# Substitutions in a minibinder against a MerR HTH family regulatory protein

The binder covered a surface of an Actinomycetes MerR HTH family regulatory protein where an exposed helix met a strand segment and nearby loops. Nonpolar side chains lay there beside several arginines. All structures and binding effects described here were computed predictions, and none was measured.

Target sequence: MSTDEEPVRDEPTHEDDRGVYGISLAAELAGLAVPTLRLYEAHGLLRPDRTPGGTRRYSANDVARLRGIGQLVGDGVNLAGVARVLELERQNSALRRHCEEHHVDRGTGL

Starting binder, 78 residues: SMSLREKLREIFEEAIEEAKEEIPDEEIIEKAIKEFQNILKLYEELEKNGFSEEEILDSFEETLEDIFEEYKEIYENQ

Modelled complex:
Amino acid sequence: MSTDEEPVRDEPTHEDDRGVYGISLAAELAGLAVPTLRLYEAHGLLRPDRTPGGTRRYSANDVARLRGIGQLVGDGVNLAGVARVLELERQNSALRRHCEEHHVDRGTGL
Amino acid sequence: SMSLREKLREIFEEAIEEAKEEIPDEEIIEKAIKEFQNILKLYEELEKNGFSEEEILDSFEETLEDIFEEYKEIYENQ
Repeated sequence: MSTDEEPVRDEPTHEDDRGVYGISLAAELAGLAVPTLRLYEAHGLLRPDRTPGGTRRYSANDVARLRGIGQLVGDGVNLAGVARVLELERQNSALRRHCEEHHVDRGTGL
Repeated sequence: SMSLREKLREIFEEAIEEAKEEIPDEEIIEKAIKEFQNILKLYEELEKNGFSEEEILDSFEETLEDIFEEYKEIYENQ
């Protein structure tokens, strides 16, 4: 009983991590007010790229992260909780990648 | 002491004055001022949500600086 997961044809590229959006467009794409985005950044929930001149540029991955933060806040999670959820999600993803790379023993049928 | 709203407006007025000095193009500066006004309104309507007054003011100033640099670049590249 397995789930077929096909790779996405338009797999994420370096461009999803490249900072291309200014703050007004990033906020619009994330469905947030600009002040809210900046304050999330100030709390360490987001770390955008910077141009050589020091201007912030937001990536597509940054926008996706902002949408996730907004959903958690909308669910009533305070910012400390949001930070914890994001950190746990990061740890979970890293652990799953580690298990796949090392072929974790499945002798128990899990 | 000054209210948060009064402090926001003071920062806004200073940013306007600086932008007018550095961008002597009427069409570009009008657009920059309009965007500064839009940002000010959003900050005046901001719910605190656990943010300190200092955090709000710092983020506002930095946001206006970023927007100003975008319009300054437009002016310099025409």

From binder helix 2, E35 hydrogen-bonded to target S24, while I39, L42, Y43 and L46 covered a patch formed by target V34, P35 and L39. Binder F51 and I56 also met target L39. From helix 3, E62, D66 and E70 formed salt bridges with the target's R38, R56 and R57 cluster. Each design was built on and compared with the best so far, called the reference, which was initially this starting binder.

## 1. Positions 55 and 66

The first design changed E to R at position 55 and D to E at position 66, both in helix 3. E55 had grazed target L39 and H43, and D66 had formed a salt bridge with target R56. The predicted effect was strongly negative. No reliable binding arrangement emerged, so contacts could not explain it, although added positive charge near the target's arginines may have been unfavorable.

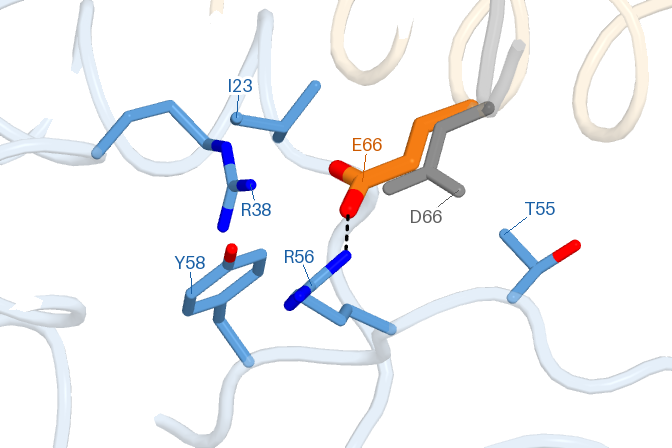
D to E at position 66, with the old side chain gray, the new one orange, and target residues including R38, T55 and R56 blue. In every panel, a dashed line is a polar contact in that particular model; the text follows the consensus of the predictions, so the two can differ.

## 2. Positions 46 and 55

The substitutions were L to M at position 46, which had rested against target P35 and L39, and E to W at position 55, which had made only glancing contact. The predicted effect was large and positive, and this design became the reference.

W55 lay against target R38, L39 and A42, while M46 retained only target P35. Binder S59 gained a backbone hydrogen bond to target R38, binder E73 gained a salt bridge to target R57, and binder F51 lost target H43 and L79. A broad indole ring probably suited this largely nonpolar patch better than a carboxylate, though neither substitution was tested alone.

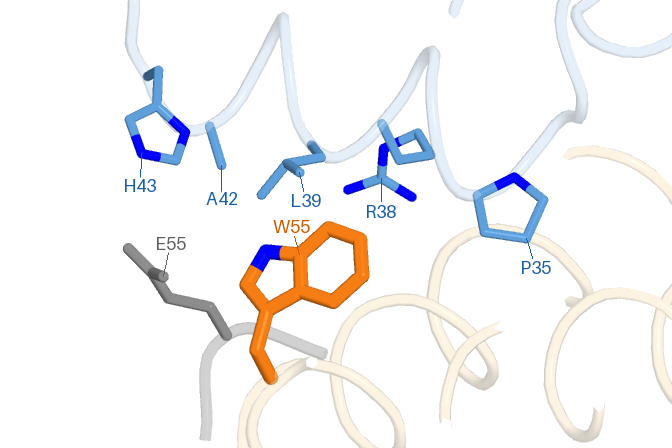
E to W at position 55, with target P35, R38, L39, A42 and H43.

## 3. Positions 59 and 73

In helix 3, S to E at position 59 was paired with E to K at position 73. The old residues had bonded to target R38 and R57, respectively. A strongly negative effect was predicted. E59 formed a salt bridge with R38, but binder W55 lost contact with that arginine, and K73 scarcely reached R57. Crowding near R38 and charge repulsion at R57 were both plausible causes.

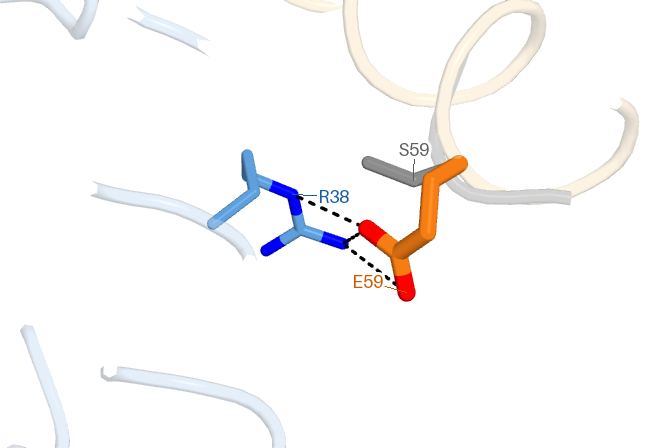
S to E at position 59, beside target R38.

## 4. Positions 15 and 69

This design changed A to V at position 15, a helix 1 site without steady target contact, and E to A at position 69, where helix 3 had brushed target T55. The predicted effect was positive, and both substitutions entered the reference. A69 settled against T55, while V15 stayed off the interface. A methyl group may have fitted the threonine better than a long, charged side chain.

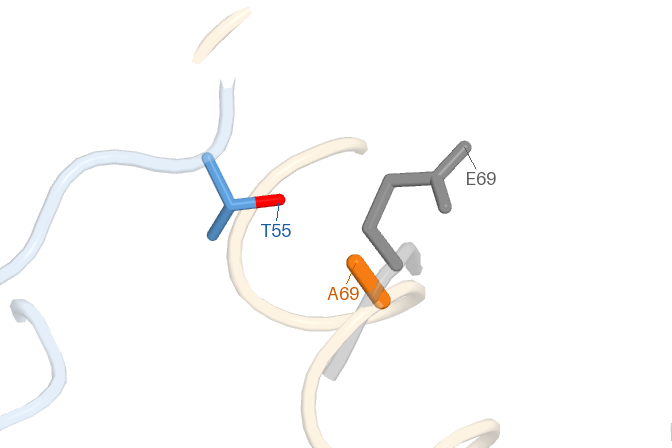
E to A at position 69, beside target T55.

## 5. Positions 29 and 59

I to M at position 29, outside the interface in helix 2, accompanied S to Q at position 59, whose backbone had bonded to target R38. The effect was predicted to be strongly negative. M29 made no steady contact. Q59 hydrogen-bonded to R38, but packing was lost between binder W55 and R38 and between binder D66 and target R56. The longer side chain may have disturbed the arginines.

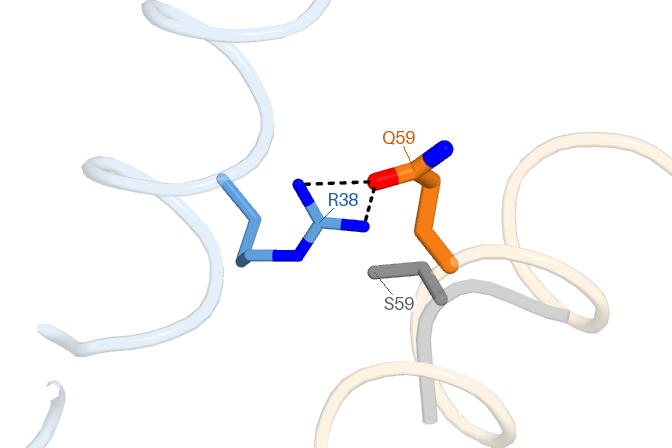
S to Q at position 59, with target R38.

## 6. Positions 59 and 73

S to Q at position 59, beside target R38, recurred with E to D at position 73, the partner of target R57. The predicted effect was large and negative. Q59 again bonded to R38 as binder W55 lost it, and D73 had no steady contact, presumably because it was shorter. Either change could have contributed.

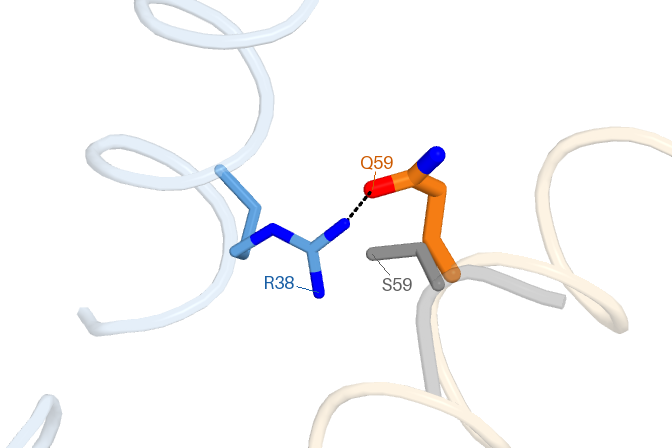
Target R38 and the substitution of S to Q at position 59.

## 7. Positions 59 and 63

Here S to Q at position 59 came with T to V at position 63. Both old residues had hydrogen-bonded to target R38 from helix 3, and T63 had also touched target I23. The prediction showed a negative effect. Q59 bonded to and lay against R38, while V63 met target V34 and R38 without a hydrogen bond. Binder W55 lost target R38 and A42, suggesting that the new contacts did not repay those displaced.

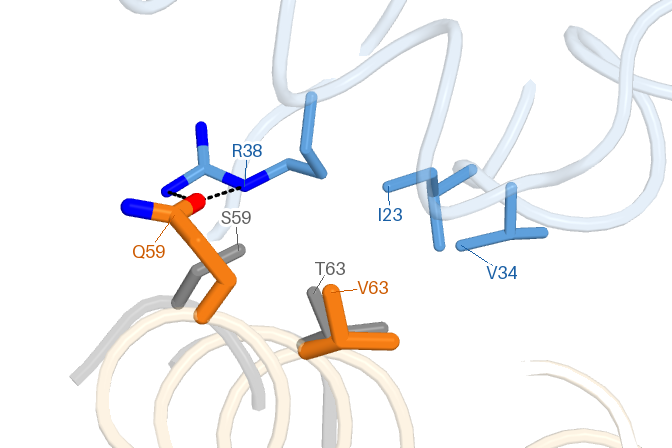
T to V at position 63 and S to Q at position 59, with target I23, V34 and R38.

## 8. Positions 5 and 59

The design combined R to K at position 5, off the interface in helix 1, with S to E at position 59, next to target R38. Its predicted effect was strongly negative. K5 made no steady contact, E59 paired with R38, and binder E62 gained a salt bridge to target R50. These gains did not explain the result, but position 59 again appeared to tolerate a longer side chain poorly.

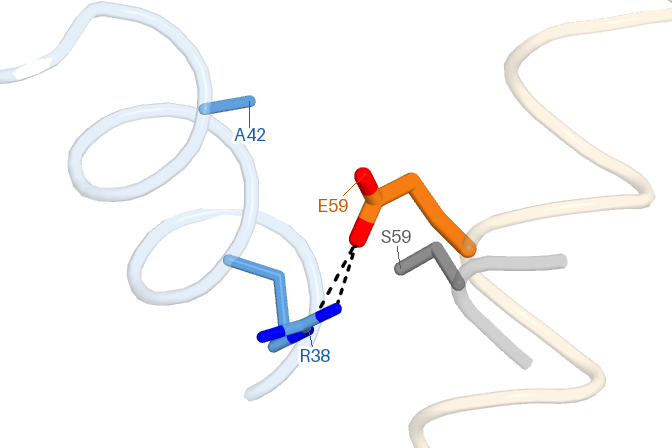
S to E at position 59, with target R38 and A42.

## 9. Positions 23 and 69

I to L at position 23 altered a binder loop residue without steady target contact, and A to E at position 69 replaced the alanine resting on target T55. A large negative effect was computed. L23 remained off the interface, and E69 only skimmed T55. This mirrored design 4 and supported a preference for alanine, although each comparison included another substitution.

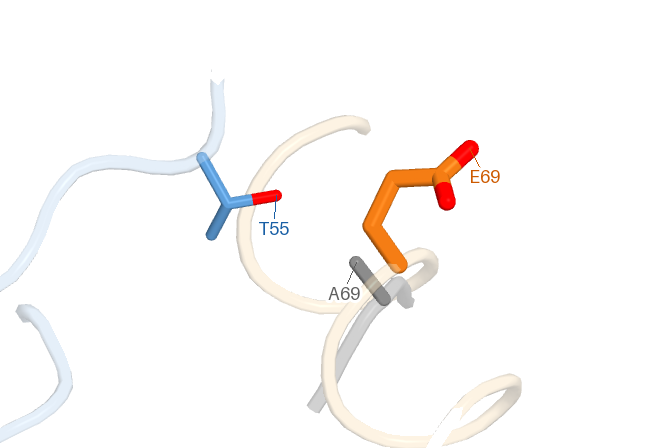
A to E at position 69, beside target T55.

## 10. Positions 62 and 69

The substitutions were E to D at position 62, which had bridged target R38 and R56, and A to V at position 69, which had contacted target T55. The predicted effect was strongly negative. D62 kept only R56, and V69 hardly met T55. Aspartate was probably too short to span the arginines, and branched valine may have fitted poorly.

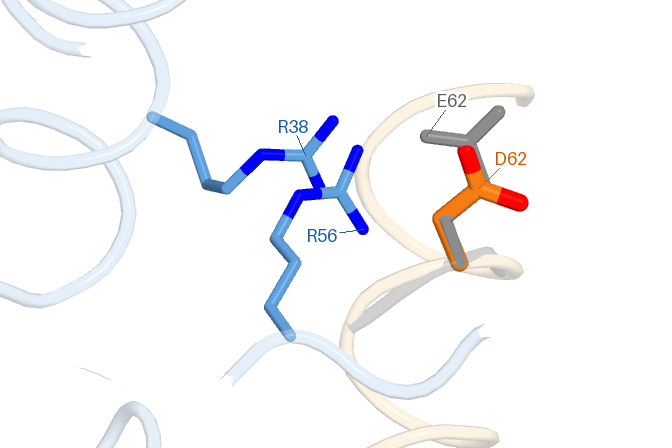
E to D at position 62, with target R38 and R56.

## 11. Positions 62 and 67

Helix 3 received E to A at position 62 and I to A at position 67. E62 had paired with target R38 and R56, and I67 had leaned on target I23. The computed effect was large and negative, with no dependable placement of the binder. Removing a charge and a hydrophobic contact together probably left this helix too little grip.

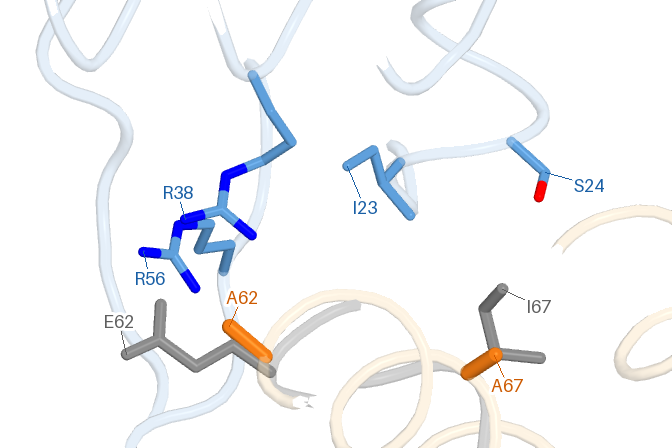
E to A at position 62 and I to A at position 67, overlaid on the earlier pose with target I23, S24, R38 and R56.

## 12. Positions 67 and 73

I to P at position 67 was joined by E to S at position 73, replacing the partners of target I23 and R57, respectively. A strongly negative effect was predicted, and the complex could not be modelled with confidence. Proline lacks a backbone amide hydrogen and may have disrupted helix 3, while serine could not form a salt bridge.

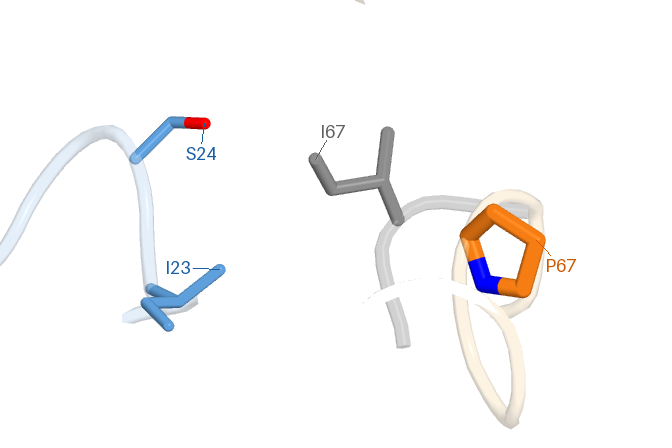
I to P at position 67, overlaid on the earlier pose with target I23 and S24.

## 13. Positions 35 and 39

Helix 2 received E to M at position 35 and I to N at position 39. E35 had hydrogen-bonded to target S24, and I39 had touched target V34. The predicted effect was roughly neutral, so the reference stood. M35 left the interface, N39 met target P35, and binder E70 picked up target G22 and S24. Those gains may have offset the losses, which included binder I67's contact with target I23.

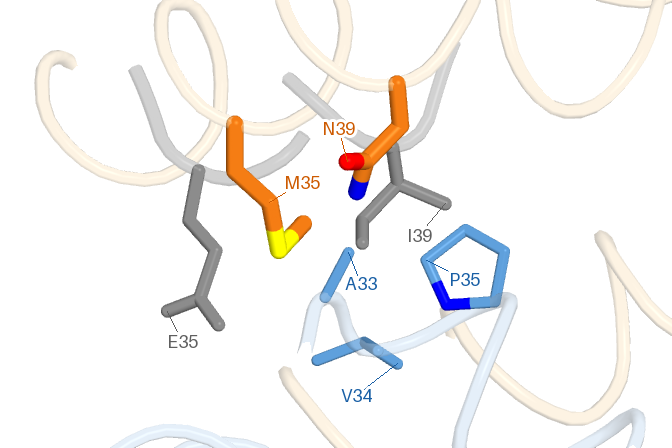
I to N at position 39 and E to M at position 35, with the old binder overlaid on the new pose near target A33, V34 and P35.

## 14. Positions 62 and 70

This design changed E to F at position 62, the partner of target R38 and R56, and E to D at position 70, which had engaged target R57 and the backbone of target I23. The predicted effect was strongly negative. No trustworthy complex was obtained. Phenylalanine could not supply the lost charge, and aspartate may have lacked reach.

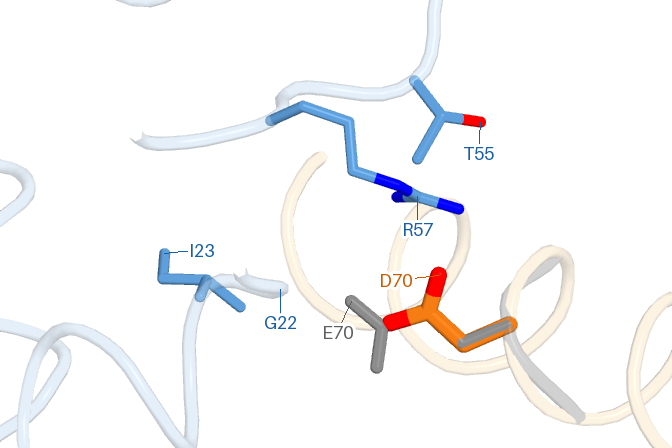
E to D at position 70, overlaid on the earlier pose with target G22, I23, T55 and R57.

## 15. Positions 55 and 59

W to Y at position 55 accompanied S to Q at position 59. W55 had covered target R38, L39 and A42, and S59 had bonded to R38. The effect was predicted to be negative. Y55 retained only L39 and A42, Q59 hydrogen-bonded to R38, and binder M46 lost target P35. The smaller ring may have mattered, but Q59 had also appeared in unfavorable designs that kept tryptophan.

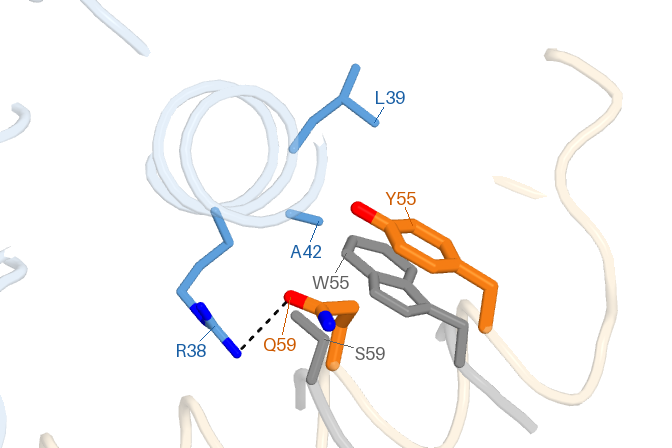
W to Y at position 55 and S to Q at position 59, with target R38, L39 and A42.

## 16. Positions 35 and 42

E to D at position 35 and L to R at position 42 replaced the helix 2 contacts with target S24 and P35, respectively. The prediction gave a large negative effect. D35 scarcely reached S24, R42 lay against target A33 and P35, and binder I67 lost target I23. The shortened acid or the extra positive charge facing an arginine-rich surface could have been responsible.

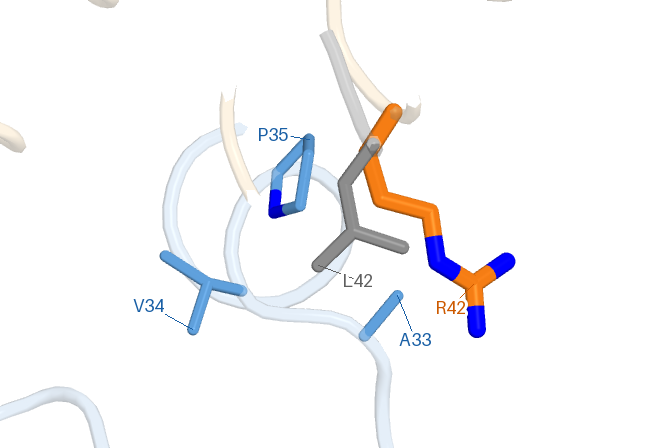
L to R at position 42, with target A33, V34 and P35.

## 17. Positions 42 and 51

The design paired L to E at position 42, against target P35, with F to Y at position 51, a loop site against target L39. The predicted effect was positive, making this the reference. E42 contacted target A33 and P35 and hydrogen-bonded to the backbone of target V34, while Y51 kept L39. A carboxylate probably suited the exposed amide at the start of the target helix, though the tyrosine may also have contributed.

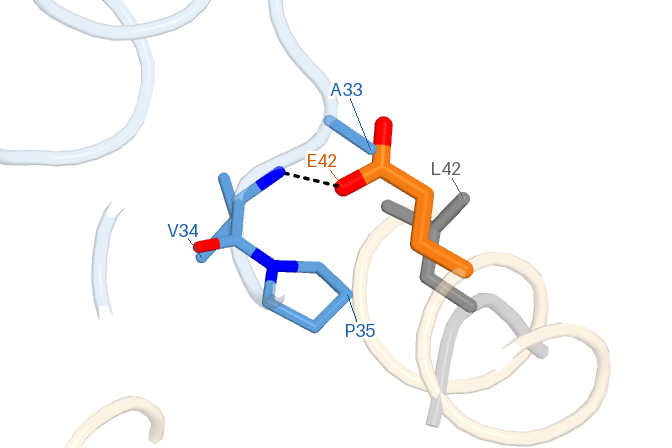
L to E at position 42, with target A33, V34 and P35.

## 18. Positions 63 and 73

T to V at position 63 came with E to D at position 73. T63 had contacted target I23 and R38, and E73 had paired with target R57. Essentially no change was predicted, and the reference was kept. V63 nestled against target I23, V34 and R38, D73 lost steady contact, and binder positions 59 and 63 no longer hydrogen-bonded to R38. These polar contacts were apparently dispensable or offset by the new packing.

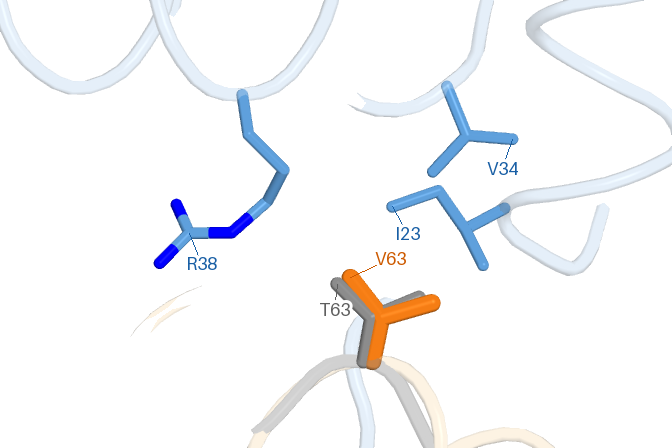
T to V at position 63, with target I23, V34 and R38.

## 19. Positions 59 and 73

The substitutions were S to G at position 59 and E to Q at position 73, which had bonded to target R38 and R57, respectively. The predicted effect was negative. G59 only grazed R38, Q73 had no steady contact, and binder T63 lost its hydrogen bond to R38. Because design 18 had tolerated similar losses, glycine's tendency to loosen helices was a plausible cause.

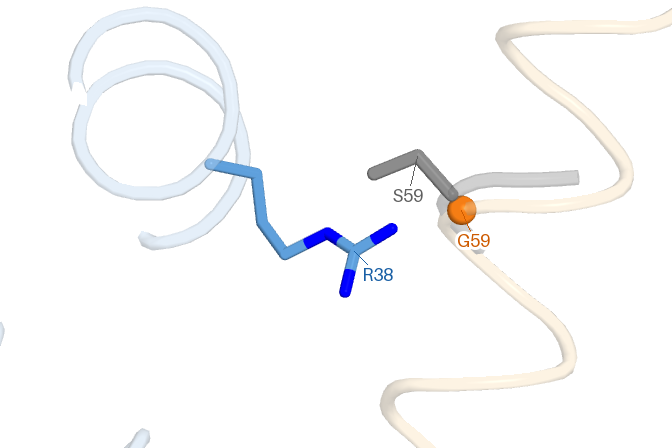
S to G at position 59, beside target R38.

## The final design and what the predictions favored

Design 17 was the best overall, with a large positive predicted effect relative to the start and a confidently modelled interface. Its new residues were V15, E42, M46, Y51, W55 and A69.

Final binder: SMSLREKLREIFEEVIEEAKEEIPDEEIIEKAIKEFQNILKEYEEMEKNGYSEEWILDSFEETLEDIFAEYKEIYENQ

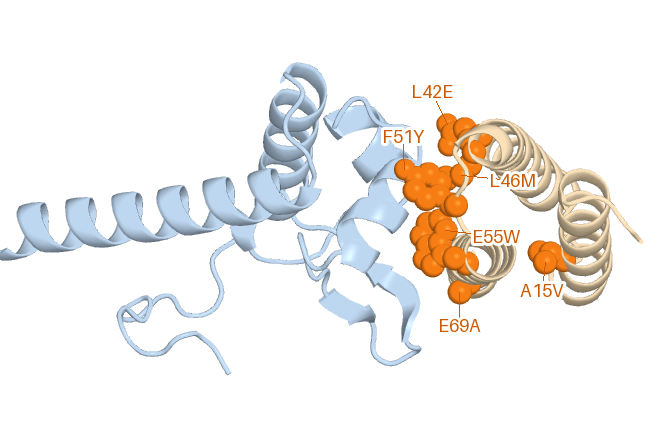
The final complex, with the target pale blue, the binder pale orange, and side chains that differ from the start as orange spheres.

Because substitutions came in pairs, preferences at single positions remained inferences. The predictions favored a large aromatic residue, W55, over target R38, L39 and A42, followed along helix 3 by acidic E62, D66 and E70 facing the target's arginines. They also favored serine at position 59, alanine at position 69 near target T55, and hydrophobic I67 against target I23. On helix 2, they favored E42 beside the backbone of target V34. Binder positions 35, 39, 63 and 73 accepted some alternatives.

The predictions disfavored designs that placed longer side chains or glycine at position 59, shortened or removed the acid at position 62, enlarged position 69, put proline in helix 3, or added positive charge at the interface. A new salt bridge or hydrogen bond did not by itself ensure better predicted binding.